The target is Gll1458, a protein from the cyanobacterial order Gloeobacterales, and the sequence used here may be just one domain of it. The binding site is a patch of strands and loops with a helix at its edge, mixing hydrophobic side chains with several positive charges.

Target sequence: MQNWTCRPALRRPGECCVSDASAYAESEIVLPIRPNDYDYAAYLNNAVYVEFLEAGRMDWAERNRLDLFQSTFAPAVVRLELDYLRAFIRGRDPAMATVRTRLTELKLARLIFDQTLANAKGELCARAVVHVVMLNLEINKAVAASEALQRIRLPV

The starting design is a 65-residue helical minibinder: MSEAELEAREQIDAIAQLGERWAREPISLEEFIRNMLAAVAETTLSPETRAELLKKYTELYERSQ

Predicted structure:
């Protein structure tokens, strides 16, 4: 199937844009916090937040029927903006985090995600903006984001 | 490398991938040019760099057809 470009200048009249960010569903996954994920002060280690964000994006891809383990293209994070808003504390908070993930922008070469982490009470604990490029692994170069997503889409 | 320079490199790579692909498709020159213009319009590249990319991939199109 030919890859469609959803950019206004590349879209034919009357055709639906299949690569617009709005075509992808927001996702949610609940992750356990393991004993070793807490630091010596019983706070969730700051690096684990980033690991949870990654797991959230992997869940997002699965929910949107995108095969990130197909061998030709791989996502690479090129920018991470992360606000630490509320701690997860062992003993105070249940040992779980909810990760929400939404694709907010599909640029020429970048996917832009908004992600949040929430505790069991639904309180916002972290907020992130994540910039991802899709790399062609054979040449280690970025490819057009909409084309990469179209090529890794699982058949219905 | 600055953030702006990194993104510019990503854009050039993406334009190259698209230009190489479209040059080998059975599309008219008019459609090829329209596709290339739309892609470069989404970049932060200078007008000079955009023109160089258009020229480069149009020449590739002409050799590939």
């Amino acid at each position: 199937m030919q890859n469609w470009t959803c950019r206004p200048a590349l879209r034919r009249p009357g055709e639906c844009c299949v690569s617009d960010a709005s075509a992808y569903a927001e996702s949610e996954i609940v992750l356990p916090i393991r004993p070793n994920d807490y630091d010596y002060a019983a706070y969730l280690n700051n690096a684990v937040y980033v690991e949870f964000l990654e797991a959230g994006r992997m869940d997002w891809a699965e929910r949107n029927r995108l095969d990130l383990f197909q061998s030709t293209f791989a996502p690479a994070v090129v920018r991470l903006e992360l606000d630490y808003l509320r701690a997860f504390i062992r003993g105070r908070d249940p040992a779980m985090a909810t990760v929400r993930t939404r694709l907010t922008e599909l640029k020429l070469a970048r996917l832009i995600f908004d992600q949040t982490l929430a505790n069991a009470k639904g309180e916002l604990c972290a907020r992130a903006v994540v910039h991802v490029v899709m790399l062609n692994l054979e040449i280690n170069k970025a490819v057009a984001a909409s084309e990469a997503l179209q090529r890794i889409r699982l058949p219905v | 490398m600055s953030e702006a320079e990194l993104e510019a490199r990503e854009q050039i790579d993406a334009i190259a991938q698209l230009g190489e692909r479209w040059a080998r498709e059975p599309i008219s020159l008019e459609e090829f040019i329209r596709n290339m213009l739309a892609a470069v319009a989404e970049t932060t590249l200078s007008p000079e760099t955009r023109a160089e990319l258009l020229k480069k991939y149009t020449e590739l199109y002409e050799r590939s057809q």

Nothing here comes from a measurement; every structure and outcome is a computed prediction. Each mutant is compared with the working design, meaning the best one so far.

## Mutant 1

Problem: The binder gets arginine in place of Leu6, aspartate in place of Gln11 and valine in place of Ala14, all in its first helix. Leu6 grazes target Val78 and Arg110, Gln11 rests on target Leu108, and Ala14 meets both Leu108 and Ala144. Would you expect this to destabilise the complex?

Solution: No, the complex is predicted to be stabilised, and this becomes the working design. Arg6 hydrogen-bonds to the backbone of target Val78, despite lying near the like charge of Arg110. Asp11 stays on Leu108, while Val14 adds target Ala109 and Val143 to the old contacts. Valine plausibly fills this hydrophobic patch better, though no mutation is tested alone.

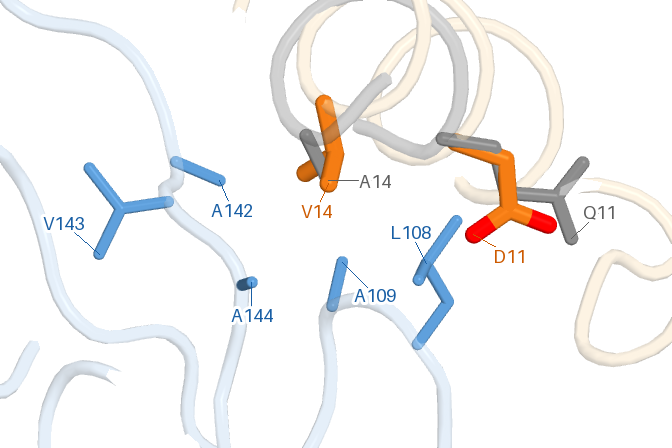
Valine replaces Ala14 and aspartate replaces Gln11 near target Leu108, Ala109, Val143 and Ala144, with old side chains gray, new ones orange and target residues blue. Here and below, any dashes link polar atoms that lie close in one sampled model; the text goes by what most predictions agree on, which may be fewer bonds.

## Mutant 2

Problem: This binder has aspartate in place of Glu3, lysine in place of Glu42 and serine in place of Thr43. Glu3 forms salt bridges with target Arg79 and Arg110, Glu42 lies against target Leu108, and Thr43 brushes it. Does it bind better or worse?

Solution: Far worse, by prediction. No reliable bound arrangement emerges, so there are no new contacts to explain the drop.

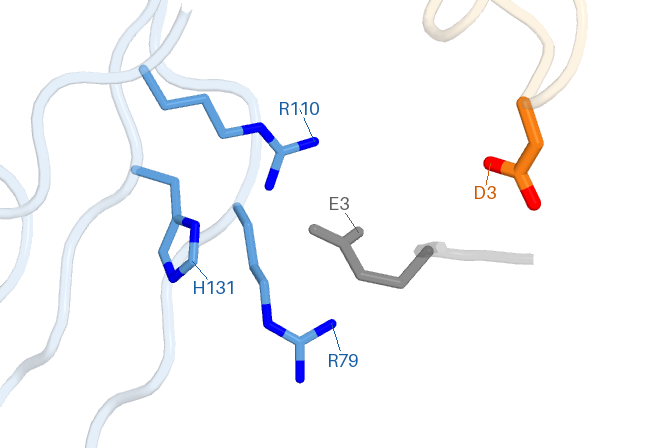
Aspartate replaces Glu3 near target Arg79 and Arg110, overlaid on the earlier pose.

## Mutant 3

Problem: Try arginine in place of the binder's Glu3, which pairs with target Arg79 and Arg110, and leucine in place of Ile15, which sits on target Leu108. Which binds more tightly, mutant or working design?

Solution: The working design is predicted to. Leu15 still meets Leu108, but Arg3 puts a positive charge against target Arg79. The binder shifts, losing the hydrogen bond from Arg6 and the contact from Asp11. Trading attraction for repulsion is a likely contributor.

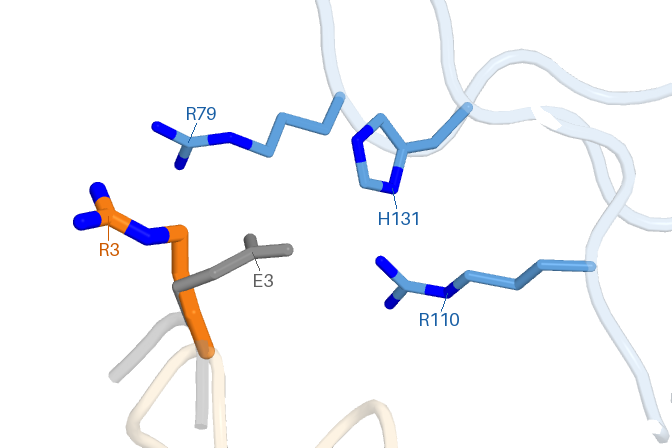
Arginine replaces Glu3 near target Arg79 and Arg110.

## Mutant 4

Problem: The binder takes isoleucine in place of Gln17, serine in place of Asn35 and lysine in place of Ala39. Gln17 hydrogen-bonds to the backbone of target Ala142, Asn35 has no consistent partner, and Ala39 just reaches target Leu108. Is this a step backward?

Solution: Yes, predicted binding worsens greatly, and the binder's placement becomes uncertain. Isoleucine's side chain cannot make glutamine's hydrogen bond, which may be part of the cost.

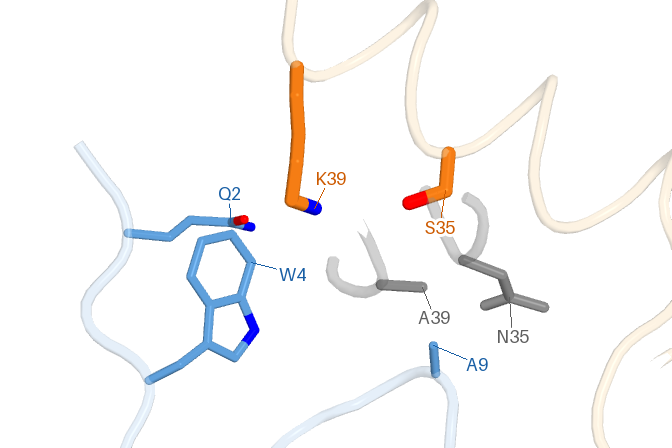
Lysine replaces Ala39 and serine replaces Asn35 near target Gln2, Trp4 and Ala9, overlaid on the earlier pose.

## Mutant 5

Problem: Put threonine in place of the binder's Leu18 and serine in place of Thr44. The old residues only skim target Glu147 and Lys107, respectively. What is the consequence for binding?

Solution: Decline, and a steep one in the prediction, with no dependable pose. Such faint contacts don't explain it.

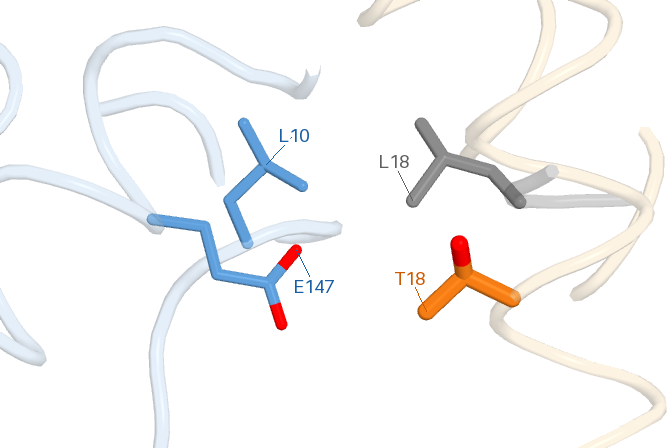
Threonine replaces Leu18 near target Leu10 and Glu147, overlaid on the earlier pose.

## Mutant 6

Problem: Now the binder has tyrosine in place of Glu3, the partner of target Arg79 and Arg110, and leucine in place of Ile15, which contacts target Leu108. Would you expect a less stable complex?

Solution: Yes, it is likely much less stable. Tyr3 hardly reaches either arginine, Leu15 stays on Leu108, and the binder again loses Arg6's hydrogen bond and Asp11's contact. Position 3 seems to need its negative charge, but mutants 3 and 6 share Leu15, which could also be responsible.

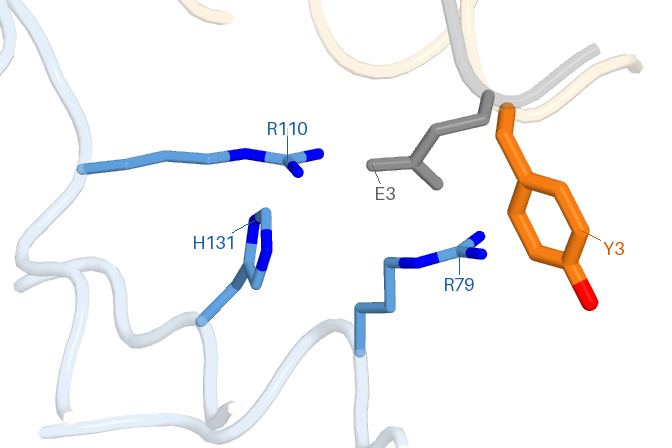
Tyrosine replaces Glu3 near target Arg79 and Arg110.

## Mutant 7

Problem: Consider aspartate in place of the binder's Glu3, which bridges target Arg79 and Arg110, with alanine in place of Lys55, which has no lasting target contact. Is binding better or worse?

Solution: Better; predicted binding improves, and both mutations join the working design. The shorter Asp3 keeps the salt bridge to Arg110, while Ala55 stays out of the interface. The contacts don't explain the gain, but aspartate is evidently acceptable here, so it alone seems unlikely to account for mutant 2.

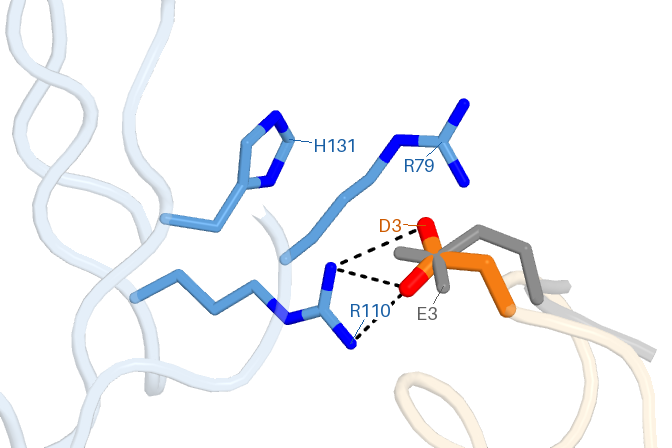
Aspartate replaces Glu3 near target Arg79 and Arg110.

## Mutant 8

Problem: The binder gets leucine in place of Glu10, phenylalanine in place of Leu18 and leucine in place of Glu42. Glu10 pairs with target Arg110 and touches Val133 and Ala142. Leu18 rests on target Leu10, and Glu42 pairs with target Arg7 and touches Leu108. Which binds more tightly, mutant or working design?

Solution: The working design, by a wide predicted margin. The binder's new Leu10 meets target Ala109, Val133 and Ala142, and Phe18 meets target Ala144 and Glu147. Leu42 touches target Val18 and Leu108, making a backbone hydrogen bond with the latter. Added hydrophobic contact apparently fails to repay the lost salt bridges.

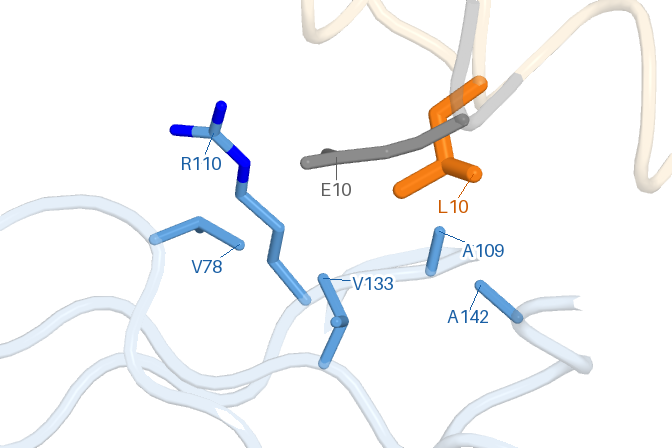
Leucine replaces Glu10 near target Ala109, Arg110, Val133 and Ala142.

## Mutant 9

Problem: This binder carries glutamine in place of Arg6, leucine in place of Asp11 and valine in place of Ala39. Arg6 bonds to the backbone of target Val78, Asp11 lies on target Leu108, and Ala39 grazes target Ala9 and Leu108. Would this be a step backward?

Solution: Yes, a large one in predicted binding, with no trustworthy pose. The shorter glutamine may not reach Val78, though the other mutations could matter as much.

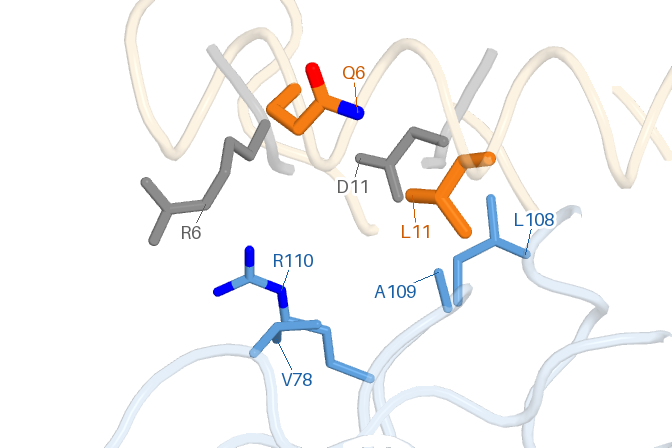
Glutamine replaces Arg6 and leucine replaces Asp11 near target Val78, Leu108 and Arg110, overlaid on the earlier pose.

## Mutant 10

Problem: The binder takes glycine in place of Gln17, tyrosine in place of Arg21 and serine in place of Thr44. Gln17 bonds to the backbone of target Ala142, Arg21 pairs with target Glu147 near Arg151, and Thr44 brushes target Lys107. How would you sum up the effect on binding?

Solution: A severe predicted decline, leaving the pose unresolved. Glycine cannot supply the side-chain hydrogen bond and tends to loosen helices, while tyrosine cannot form the salt bridge. Any of these could contribute.

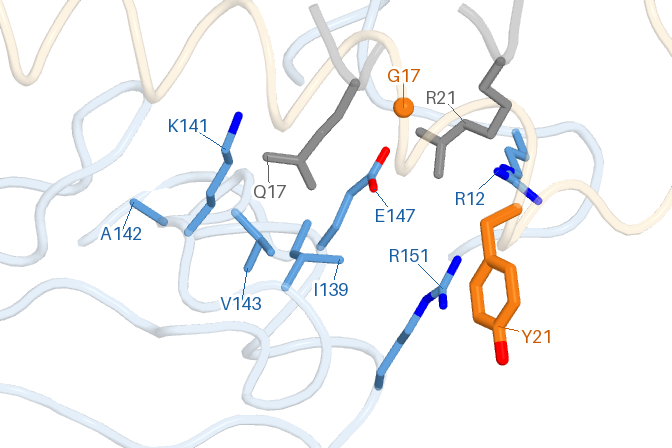
Glycine replaces Gln17 and tyrosine replaces Arg21 near target Ala142 and Glu147, overlaid on the earlier pose.

## Mutant 11

Problem: Try leucine in place of the binder's Asp13, proline in place of Val14 and asparagine in place of Arg21. Asp13 and Arg21 pair with target Lys141 and Glu147, and Val14 nestles among target Leu108, Ala109, Val143 and Ala144. Would you expect this to destabilise the complex?

Solution: Yes, it is likely destabilised a great deal, and no convincing pose is found. Two charge pairs are removed, and proline probably distorts the main binding helix.

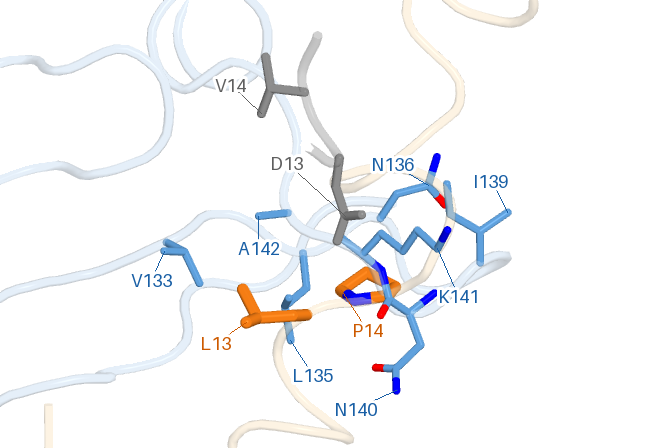
Proline replaces Val14 and leucine replaces Asp13 near target Val133, Lys141 and Ala142, overlaid on the earlier pose.

## Mutant 12

Problem: The binder has leucine in place of Arg6, glutamine in place of Asp11 and alanine in place of Val14, restoring the starting residues. Arg6 bonds to target Val78, Asp11 touches target Leu108, and Val14 covers the patch around Ala109 and Val143. Does it bind better or worse?

Solution: Predicted binding is much worse. The binder shifts, Leu6 only skims target Val78 and Arg110, Gln11 stays on Leu108, and Ala14 retains just Leu108 and Ala144. Gln17 also loses its hydrogen bond to target Ala142. This supports mutant 1's trio as a group, without singling out a member.

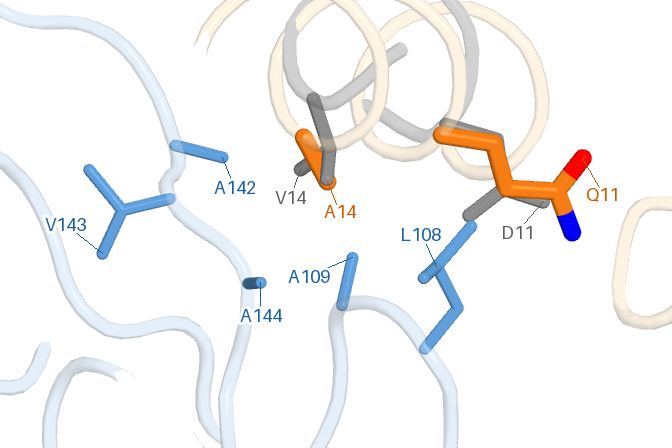
Alanine replaces Val14 and glutamine replaces Asp11 near target Leu108, Ala109, Val143 and Ala144.

## Mutant 13

Problem: Put lysine in place of the binder's Glu42, serine in place of Thr43 and arginine in place of Glu62. Glu42 pairs with target Arg7, both it and Thr43 touch target Leu108, and Glu62 has no steady partner. Which binds more tightly, mutant or working design?

Solution: The mutant is predicted to, and all three mutations are kept. Lys42 stays on Leu108 without the salt bridge, Ser43 scarcely touches it, and Arg62 makes no regular contact. These contacts don't explain the gain. Lys42 and Ser43 also appear in mutant 2, so their effect seems to depend on the surrounding sequence.

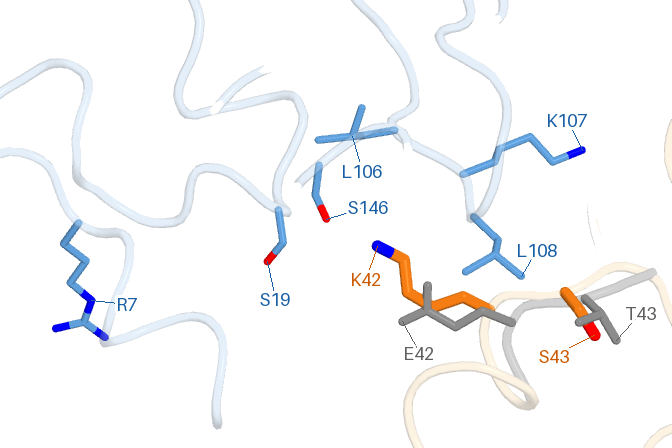
Lysine replaces Glu42 and serine replaces Thr43 near target Arg7, Lys107 and Leu108.

## Mutant 14

Problem: The binder gets aspartate in place of Glu7 and methionine in place of Asp11. Glu7 pairs with target Lys107 and leans on Arg110, while Asp11 touches target Leu108. Is this a step backward?

Solution: Yes, predicted binding falls sharply and the pose becomes unreliable. Aspartate may be too short to reach Lys107, and methionine removes a negative charge beside a positive stretch of the target.

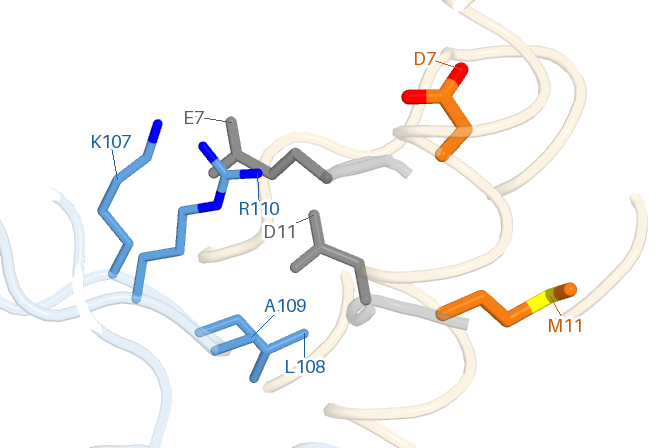
Methionine replaces Asp11 and aspartate replaces Glu7 near target Lys107, Leu108 and Arg110, overlaid on the earlier pose.

## Mutant 15

Problem: This binder has leucine in place of Glu7, leucine in place of Asp11 and methionine in place of Gln17. The old residues engage target Lys107 and Arg110, Leu108, and the Ala142 backbone, respectively. What happens to binding?

Solution: Decline, predicted to be large, with no credible bound arrangement. These hydrophobic side chains cannot replace the salt bridge or the hydrogen bond, which probably contributes.

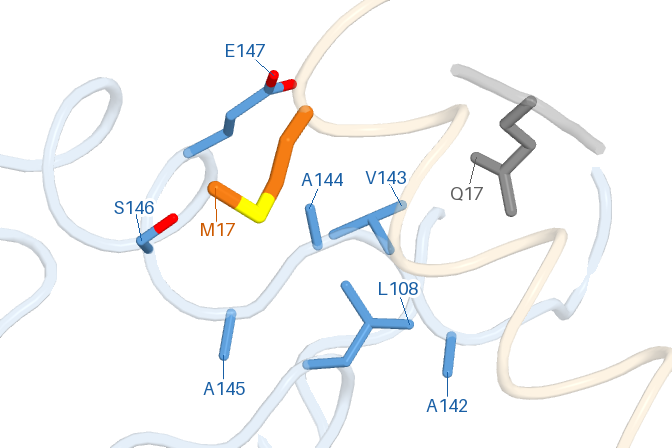
Methionine replaces Gln17 near target Ala142, Val143 and Ala144, overlaid on the earlier pose.

## Mutant 16

Problem: The binder takes asparagine in place of Asp3, aspartate in place of Glu7 and serine in place of Lys42. Asp3 pairs with target Arg110 and touches Arg79, Glu7 pairs with target Lys107, and Lys42 rests on target Leu108. Would you expect a less stable complex?

Solution: Yes, likely far less stable. Neutral Asn3 only brushes Arg79, and Asp7 pairs with Arg110 instead of Lys107. Ser42 keeps the Leu108 contact and adds a backbone hydrogen bond there, which apparently cannot offset the weakened charge network.

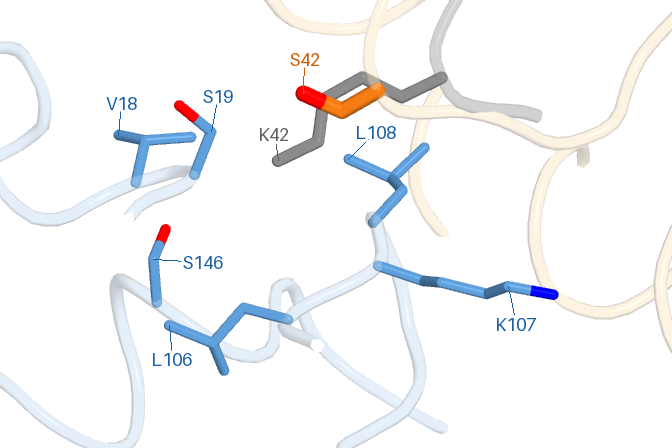
Serine replaces Lys42 near target Leu106, Lys107 and Leu108.

## What the target wants

The best design overall is mutant 13, which includes the mutations from mutants 1 and 7. It is predicted to bind far better than the start, with a confidently modelled interface.

Final sequence: MSDAEREAREDIDVIAQLGERWAREPISLEEFIRNMLAAVAKSTLSPETRAELLAKYTELYRRSQ

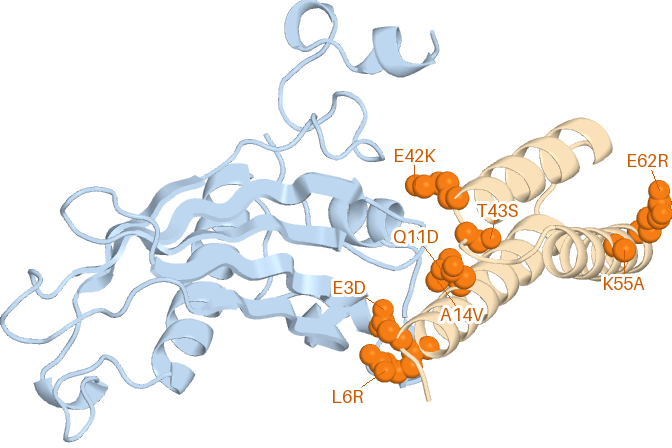
The final complex shows the target in pale blue and the binder in pale orange, with orange spheres for side chains that differ from the start.

The predictions favor a binder whose first helix carries the interface, with acidic side chains facing the target's positive ones. Binder Asp3 and Glu10 pair with target Arg110, Glu7 with Lys107, and Asp13 with Lys141. Further along, binder Arg21 supplies the opposite charge for target Glu147.

They also favor a compact hydrophobic residue at binder position 14, where valine fits among target Leu108, Ala109, Val143 and Ala144. Binder Asp11, Ile15 and Lys42 surround Leu108, while the long polar side chains of Arg6 and Gln17 reach the target backbone at Val78 and Ala142.

The predictions argue against removing the negative charge at binder position 3, shortening Glu7, putting proline in the binding helix, or trading polar interface residues for hydrophobic ones. Because every mutant combines mutations, these preferences are inferences, and the set of contacts is better supported than any single member.